Researcher: The starting design is a 73-residue helical minibinder: GLTPEQAAILRVLVEELDPDDAPFMLQILQKYLDEARQDPDGSMSDAERRREIRFLQRQLRIVRRRQREREQQ

Its target is a CMP/dCMP-type deaminase domain-containing protein from a viral metagenome: MEESEEFNRPNWDQYFINIAKLTSERSNCIKRRVGCVIVKDKRILSLGYNGTPANTLNCYQGGCKRCMDQYNESDKIAAKHLDLCMCLHAEENAILFVSKTDLKDSTIYITLIPCISCVKKILQCQIKRVVYINNYSEELDKITIDILKLNNIEIVKCDEF

The predicted pose of the binder on its target:
Amino acid sequence: MEESEEFNRPNWDQYFINIAKLTSERSNCIKRRVGCVIVKDKRILSLGYNGTPANTLNCYQGGCKRCMDQYNESDKIAAKHLDLCMCLHAEENAILFVSKTDLKDSTIYITLIPCISCVKKILQCQIKRVVYINNYSEELDKITIDILKLNNIEIVKCDEF
Amino acid sequence: GLTPEQAAILRVLVEELDPDDAPFMLQILQKYLDEARQDPDGSMSDAERRREIRFLQRQLRIVRRRQREREQQ
């Protein structure tokens, strides 16, 4: 295949991951900006970025105390108080408004490898393929990848463009 | 072999396990148990390997018990 000979067009994964990167620029999270795009049959089903729920304060304005506390501390506070976080993940926002029927067999493009909580949603919605840019943690990421592969979900790391 | 950090993560995942997710957790724990028994790279001492096997067996028992409880519903 001659994408470079065809005017140097990005391949489909590069194209959609770049849209996920652009989507992440709207994130209001003080800790990390994540963008997500869900695609089926080369059609975008949904876009999402992480942040506090609609019509609430932005994370960087104090809308999520948990994120503000972790941002101000240098030490890792790990998984403590996860149930108190007001920020929705990019994947959650992208999935929330799309039917399970439409999500089945889709590809999800995410700028950061999904957390275990989002992996469970990916499995439940029968999304078949995950494409991501950045790793989160060597130790956790291995567990995440193993879960996806054992359940026949393809996971591909996409290098920076 | 599991690092101490990976073992801690698995313990939390098992402690906070939604019973409906038990099949997924059994798959991953069994994979790690099989790898610990086989030790294909020869990277663990016997003591490390036995400790990891015991840890994984304990986590599997917890998950299996919760799965049986769910099925009684």
């Amino acid at each position: 295949m001659e994408e470079s000979e065809e005017f140097n067009r990005p391949n489909w994964d590069q194209y959609f991951i770049n849209i996920a990167k652009l989507t992440s620029e709207r994130s209001n999270c003080i800790k990390r900006r994540v963008g997500c795009v869900i695609v089926k049959d080369k059609r975008i089903l949904s876009l999402g970025y992480n942040g506090t729920p609609a019509n609430t304060l932005n994370c960087y304005q104090g809308g999520c105390k948990r994120c503000m506390d972790q941002y101000n501390e240098s030490d890792k506070i790990a998984a403590k108080h996860l149930d108190l976080c007001m920020c929705l993940h990019a994947e959650e926002n992208a999935i929330l408004f799309v039917s399970k029927t439409d999500l089945k067999d889709s590809t999800i493009y995410i700028t950061l490898i999904p957390c275990i909580s989002c992996v469970k949603k990916i499995l439940q919605c029968q999304i078949k393929r995950v494409v991501y840019i950045n790793n989160y943690s060597e130790e956790l990421d291995k567990i995440t990848i193993d879960i996806l592969k054992l359940n026949n979900i393809e996971i591909v790391k996409c290098d920076e463009f | 072999g599991l690092t101490p950090e990976q073992a801690a993560i698995l313990r939390v995942l098992v402690e906070e396990l939604d019973p409906d997710d038990a099949p997924f957790m059994l798959q991953i724990l069994q994979k790690y148990l099989d790898e610990a028994r086989q030790d294909p790279d020869g990277s663990m001492s016997d003591a490390e390997r036995r400790r990891e096997i015991r840890f994984l067996q304990r986590q599997l028992r917890i998950v299996r018990r919760r799965q049986r409880e769910r099925e009684q519903q």

How does the binder sit?

Modeller: Two of its helices lie against a helical patch of the target. Binder I9, L10, L13, F24 and I28 cover a hydrophobic surface formed by target I116, L123, L140, I143, I147 and L150. Around it, binder D21 and K31 form salt bridges with target K120 and D146, while binder E5 sits near the similarly charged target E139. Every structure and outcome here is a computational prediction, and none is measured.

Researcher: Does Q27S/Y32K in the binder improve binding, or is it a liability?

Modeller: It's a predicted liability, so the starting design remains the parent, the best so far. Binder Q27 hydrogen-bonds to target N151, while Y32 rests on target I143 and hydrogen-bonds to D146. The new design has no reliable pose. Serine may fall short, and lysine lacks tyrosine's ring.

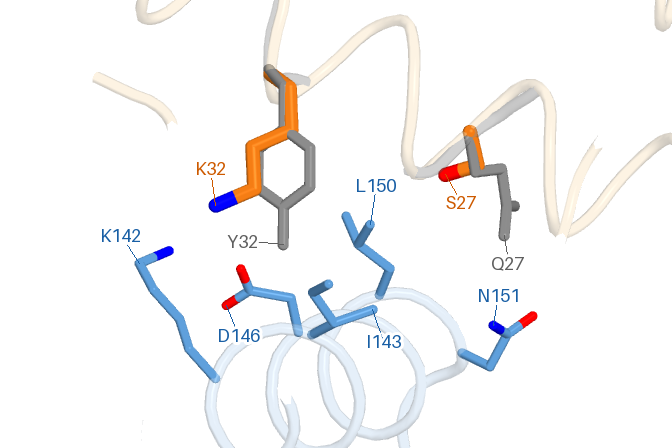
Q27S/Y32K overlaid on the parent's pose, with old side chains gray, new ones orange, and target residues including I143, D146 and N151 blue. In every panel, a dashed line is a polar contact in that particular model; the text counts only contacts that most of the models share.

Researcher: Can I order Q6M/L13V without worrying about losing binding?

Modeller: No, predicted binding drops. The parent's Q6 touches target E139 and I143, and its L13 meets target I116. The new placement is uncertain, but the shorter valine might leave I116 less covered.

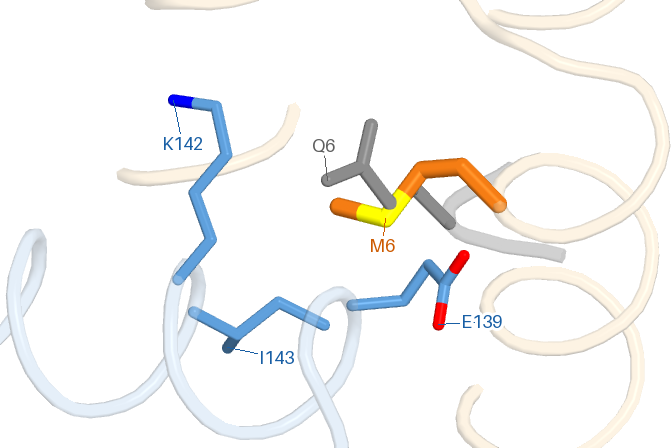
Q6M beside target E139, K142 and I143.

Researcher: If the binder carried I28W/K31W, would binding get stronger?

Modeller: No, it's expected to weaken. Binder I28 nestles among target D146, I147 and L150, and K31 pairs with that aspartate. No dependable pose emerges. Two tryptophans may crowd this patch, and neither can supply the salt bridge.

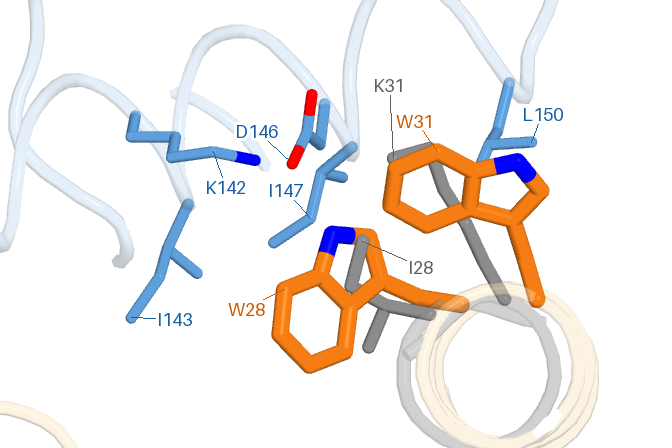
I28W/K31W overlaid on the parent's pose near target D146, I147 and L150.

Researcher: Would L13Y/F24M disrupt binding?

Modeller: No, it enhances predicted binding, and this design becomes the parent. Y13 keeps leucine's contact with target I116 and adds L140. M24 trades target L123 and N151 for I116, K120 and I147, though binder Y32 loses target I143. A larger ring and a flexible methionine may together fit the hydrophobic surface better.

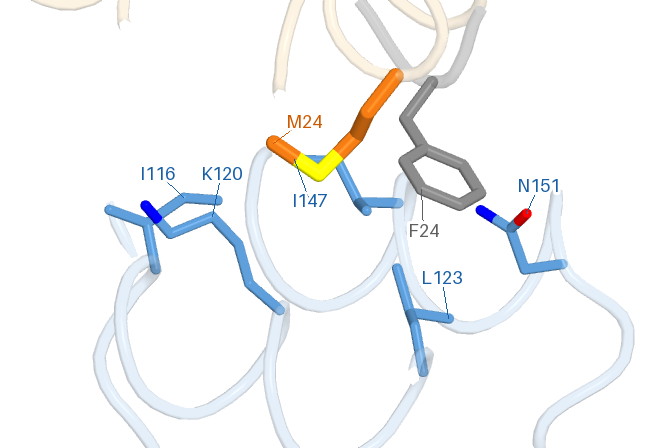
F24M among target I116, K120, L123, I147 and N151.

Researcher: Is I28L/K31Y likely to make the binder stickier?

Modeller: Yes, it's modelled as stickier, and both swaps carry forward. L28 keeps only target I147 of isoleucine's partners. Y31 stays against target L150, giving up the salt bridge to D146 but also removing a positive charge near target K142. Less repulsion or a better fit could explain the gain.

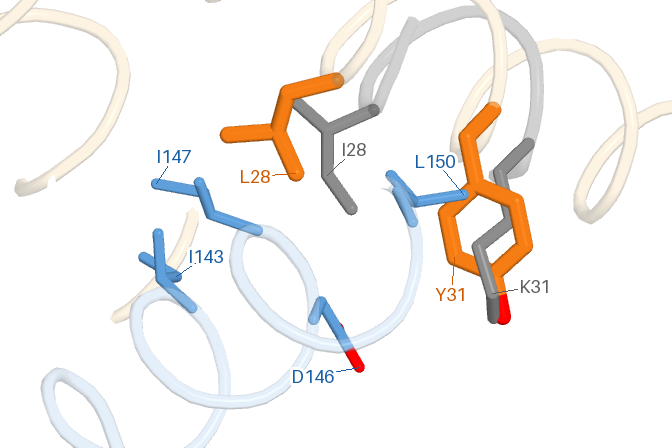
I28L/K31Y beside target I143, D146, I147 and L150.

Researcher: Does I9N/L28I help, or is it a liability?

Modeller: It's a large predicted liability, with no trustworthy pose. Binder I9 lies against target E139, L140 and I143, a largely greasy site that probably suits asparagine poorly. L28I also moves a branch beside target I147, so the blame can't be divided.

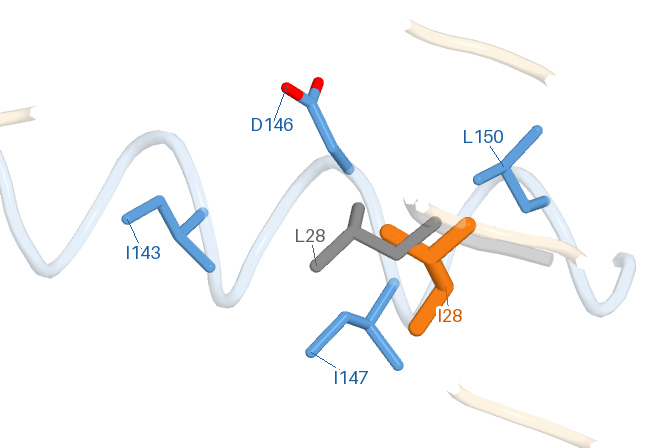
L28I overlaid on the parent's pose near target I147 and L150.

Researcher: Can I order E5D/V12A/L28T without losing binding?

Modeller: No, computed binding falls sharply, and the placement is unresolved. D5 retains the negative charge that sat near target E139, and binder V12 has no steady contact to lose. Threonine, smaller and more polar than leucine, may cover target I147 poorly.

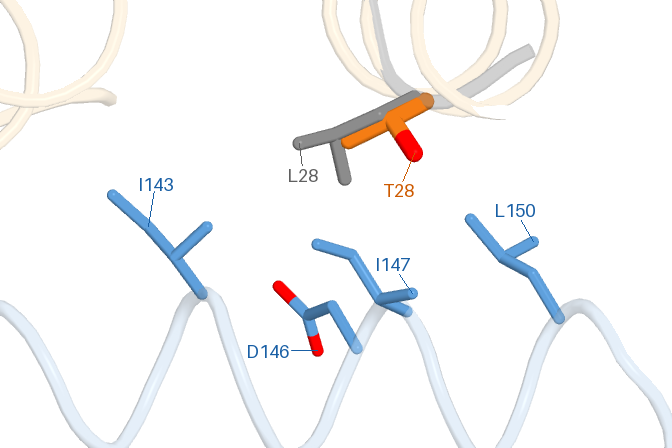
L28T beside target I143, D146, I147 and L150.

Researcher: With Q6E/L28I/Y32R, would binding get stronger?

Modeller: No, it's predicted to weaken greatly. In the parent, these positions meet target E139, I147 and D146, respectively. Without a credible new pose, I can only infer that glutamate repels E139, or that isoleucine and arginine fit less well than leucine and the hydrogen-bonding tyrosine.

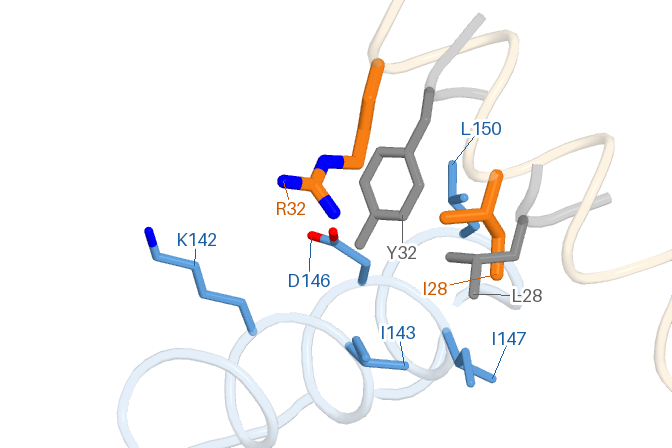
L28I/Y32R near target K142, I143, D146 and I147.

Researcher: Would Q6E/Q27K/L28E disrupt binding?

Modeller: Yes, severely in the prediction, which settles on no clear arrangement. Binder E6 would face the acidic target E139, and E28 would bring a charge against hydrophobic target I147. Replacing Q27 may also cost its hydrogen bond to target N151.

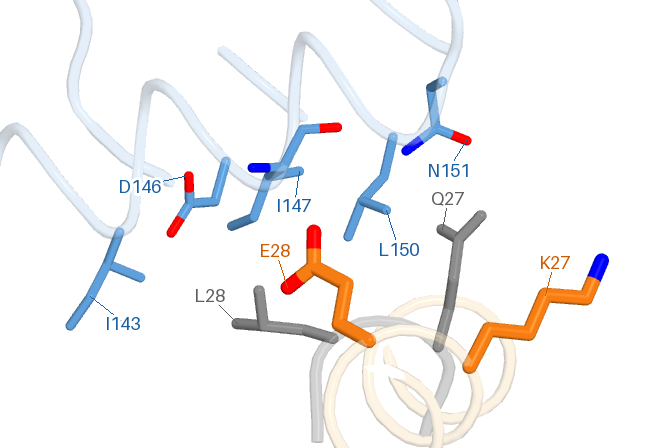
Q27K/L28E overlaid on the parent's pose near target I147, L150 and N151.

Researcher: Is Q6R/Q27N likely to make it stickier?

Modeller: Yes, it's predicted to be stickier and becomes the parent. Where Q6 only touched target E139, R6 forms a salt bridge with it and reaches K142 and I143. Binder Y13 also gains target I143. The shorter N27 loses the hydrogen bond to target N151 and just grazes L150, so arginine seems the likelier contributor, though the swaps aren't separated.

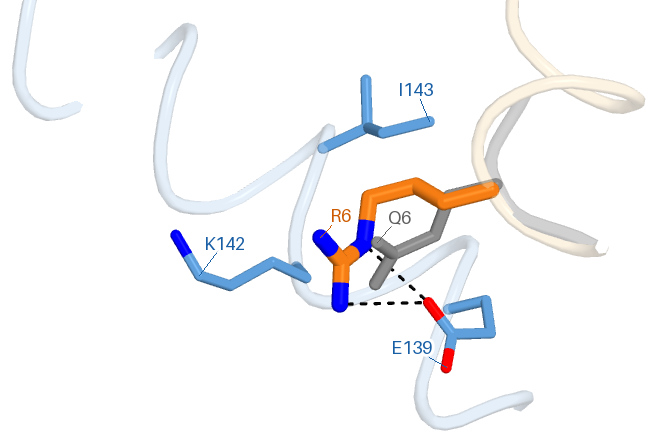
Q6R beside target E139, K142 and I143.

Researcher: Does M25R/L28I improve binding, or hurt it?

Modeller: It hurts predicted binding badly, leaving the pose undetermined. Binder M25 has no steady target contact, so arginine might instead disturb the binder's own packing. Isoleucine, branched nearer the backbone, may meet target I147 less well than leucine.

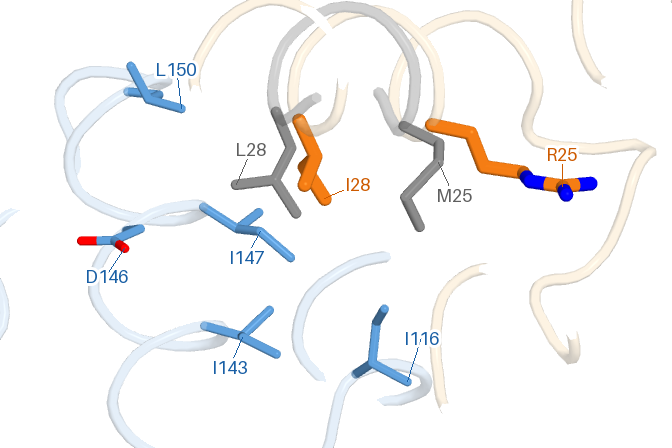
M25R/L28I overlaid on the parent's pose near target I116, I143 and I147.

Researcher: Can I safely order E5Y/L10M?

Modeller: No, expected binding drops steeply. Y5 still touches target E139 and M10 still touches target I143, while binder I9 loses its contact with E139. Those small changes don't explain so large a fall.

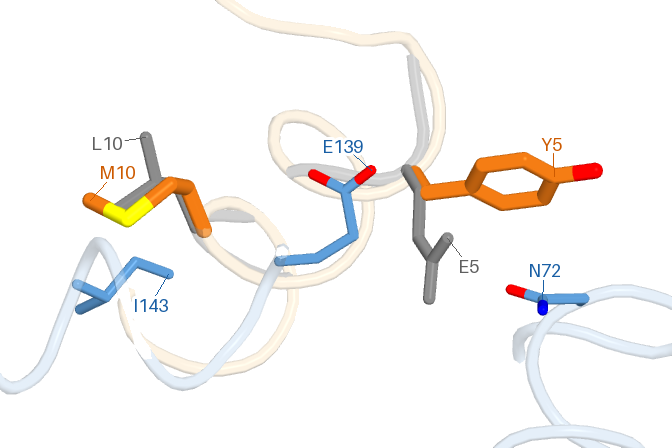
E5Y/L10M near target N72, E139 and I143, with the parent overlaid on the new pose.

Researcher: If it carried E5K/R6V, would binding strengthen?

Modeller: No, predicted binding stays about the same, and the parent stands. K5 touches target E139 without glutamate's like charge. V6 keeps target E139 and I143 but loses the salt bridge and K142, which binder Y32 now contacts. Binder T3 also loses its hydrogen bond to target E139. Gains and losses may cancel.

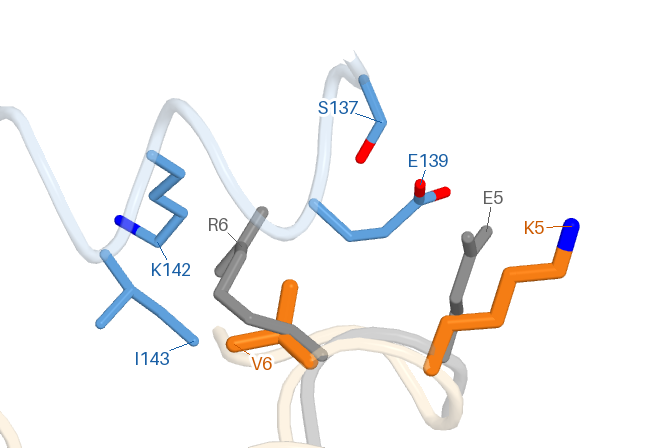
E5K/R6V beside target S137, E139, K142 and I143.

Researcher: Would R11K/R49K disrupt binding?

Modeller: No, modelled binding looks undisturbed. Both swaps conserve charge at positions with no lasting target contact before or after. Binder M24 picks up target L123 without evident benefit, and the parent stays.

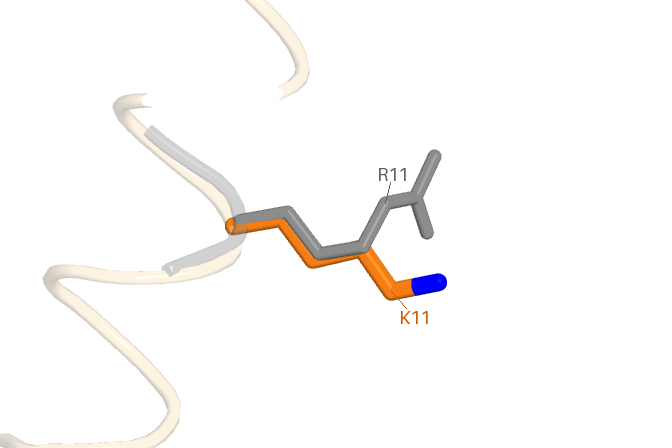
R11K, with no target residue close enough to draw.

Researcher: Is Y13Q/N27F likely to make it stickier?

Modeller: No, it's predicted to be far less sticky, and it can't be placed reliably. Binder Y13 covers target I116 and I143, which polar glutamine probably does poorly. Phenylalanine also adds bulk where N27 only brushes target L150.

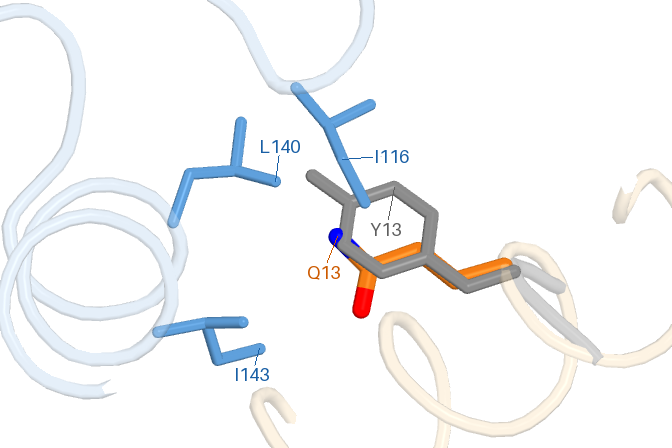
Y13Q overlaid on the parent's pose near target I116, L140 and I143.

Researcher: Is E5F/L10F/D21L an improvement or a liability?

Modeller: A major predicted liability, with no convincing pose. Leucine can't replace D21's salt bridge to target K120. The phenylalanines may also be too bulky where E5 meets target E139 and L10 meets target I143.

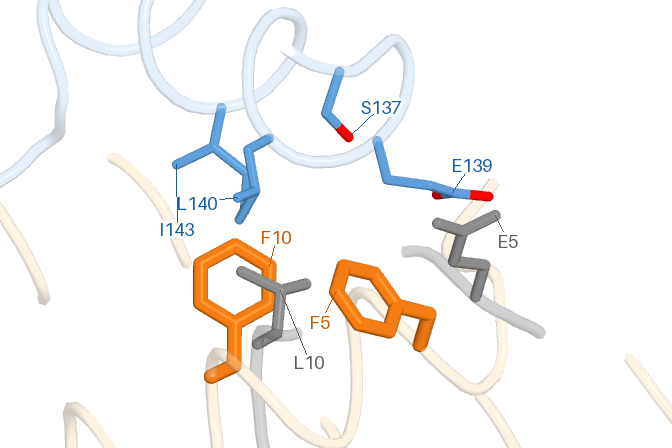
E5F/L10F beside target S137, E139, L140 and I143.

Researcher: Can I order E5K/N27Q/R70H without worrying?

Modeller: Yes, binding is expected to improve, and this becomes the parent. K5 keeps the contact with target E139 but reverses the charge, this time with R6 retained. Q27 restores the hydrogen bond to target N151, lies against L150 and bonds to its backbone. Binder M24 gains target L123, while position 70 remains without a steady contact. Better charge matching and glutamine's reach plausibly both help.

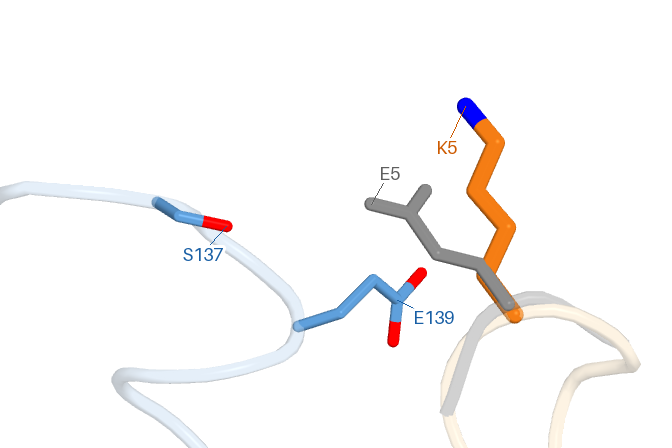
E5K beside target S137 and E139.

Researcher: With P4A/L60I, would binding get stronger?

Modeller: No, computed binding is about the same, so neither swap is kept. These positions, in the binder's first and third helices, have no steady hold on the target in either design.

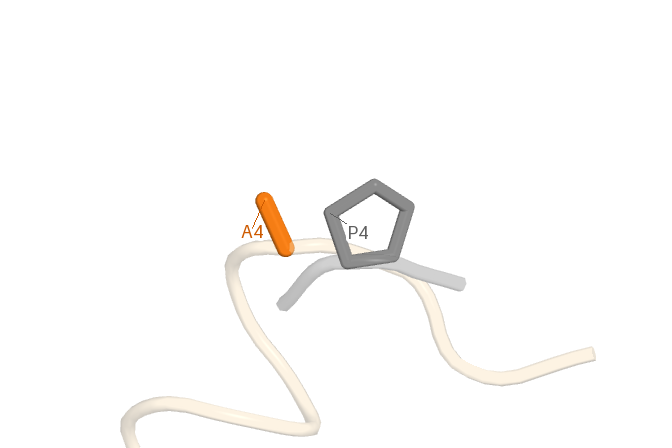
P4A, with no target residue near enough to show.

Researcher: Would R49K/V63I disrupt binding?

Modeller: No, predicted binding holds steady, and the parent is unchanged. Both are conservative swaps in the binder's third helix, where neither old nor new side chains consistently meet the target.

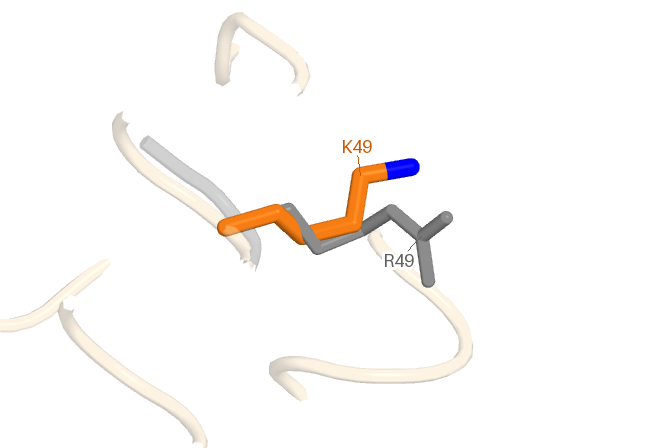
R49K, with no target residue within drawing range.

Researcher: Which design is best overall?

Modeller: The one carrying E5K/Q6R/L13Y/F24M/I28L/K31Y/R70H. It has a confidently modelled interface and is predicted to bind far better than the start: GLTPKRAAILRVYVEELDPDDAPMMLQLLQYYLDEARQDPDGSMSDAERRREIRFLQRQLRIVRRRQREHEQQ

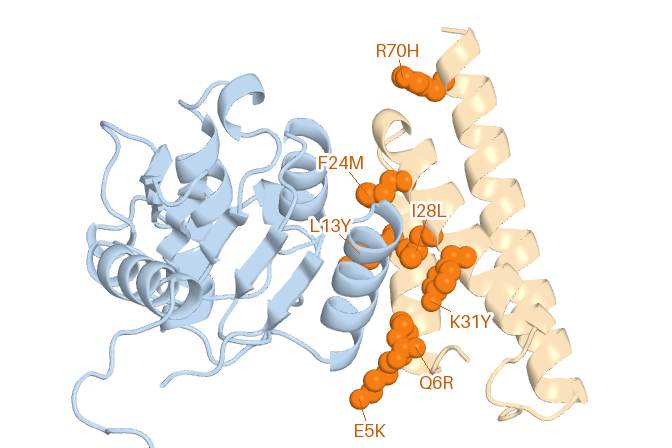
The final complex, with the target pale blue, the binder pale orange and side chains that differ from the start as orange spheres.

Researcher: What does this target want from a binder?

Modeller: The predictions favor a closely fitted hydrophobic centre. Binder I9 and L10 cover target I143, aromatic Y13 spans target I116 and I143, and flexible M24 reaches target I116, K120, L123 and I147. Binder L28 meets target I147, and the ring of Y31 lies by target L150.

Around that centre, they favor complementary polar groups: positive binder K5 and R6, with hydrogen-bonding T3, at target E139, and acidic binder D21 at target K120. Binder Q27 and Y32 supply hydrogen bonds to target N151 and D146.

They disfavor designs with polar residues at binder positions 9, 13 or 28, a return to isoleucine at 28, glutamate at 6, a positive charge at 32, or paired tryptophans at 28 and 31. Designs combining an aromatic at 5 with a replacement for L10 also fare poorly. Because the swaps all come in groups, each preference at a single position is an inference.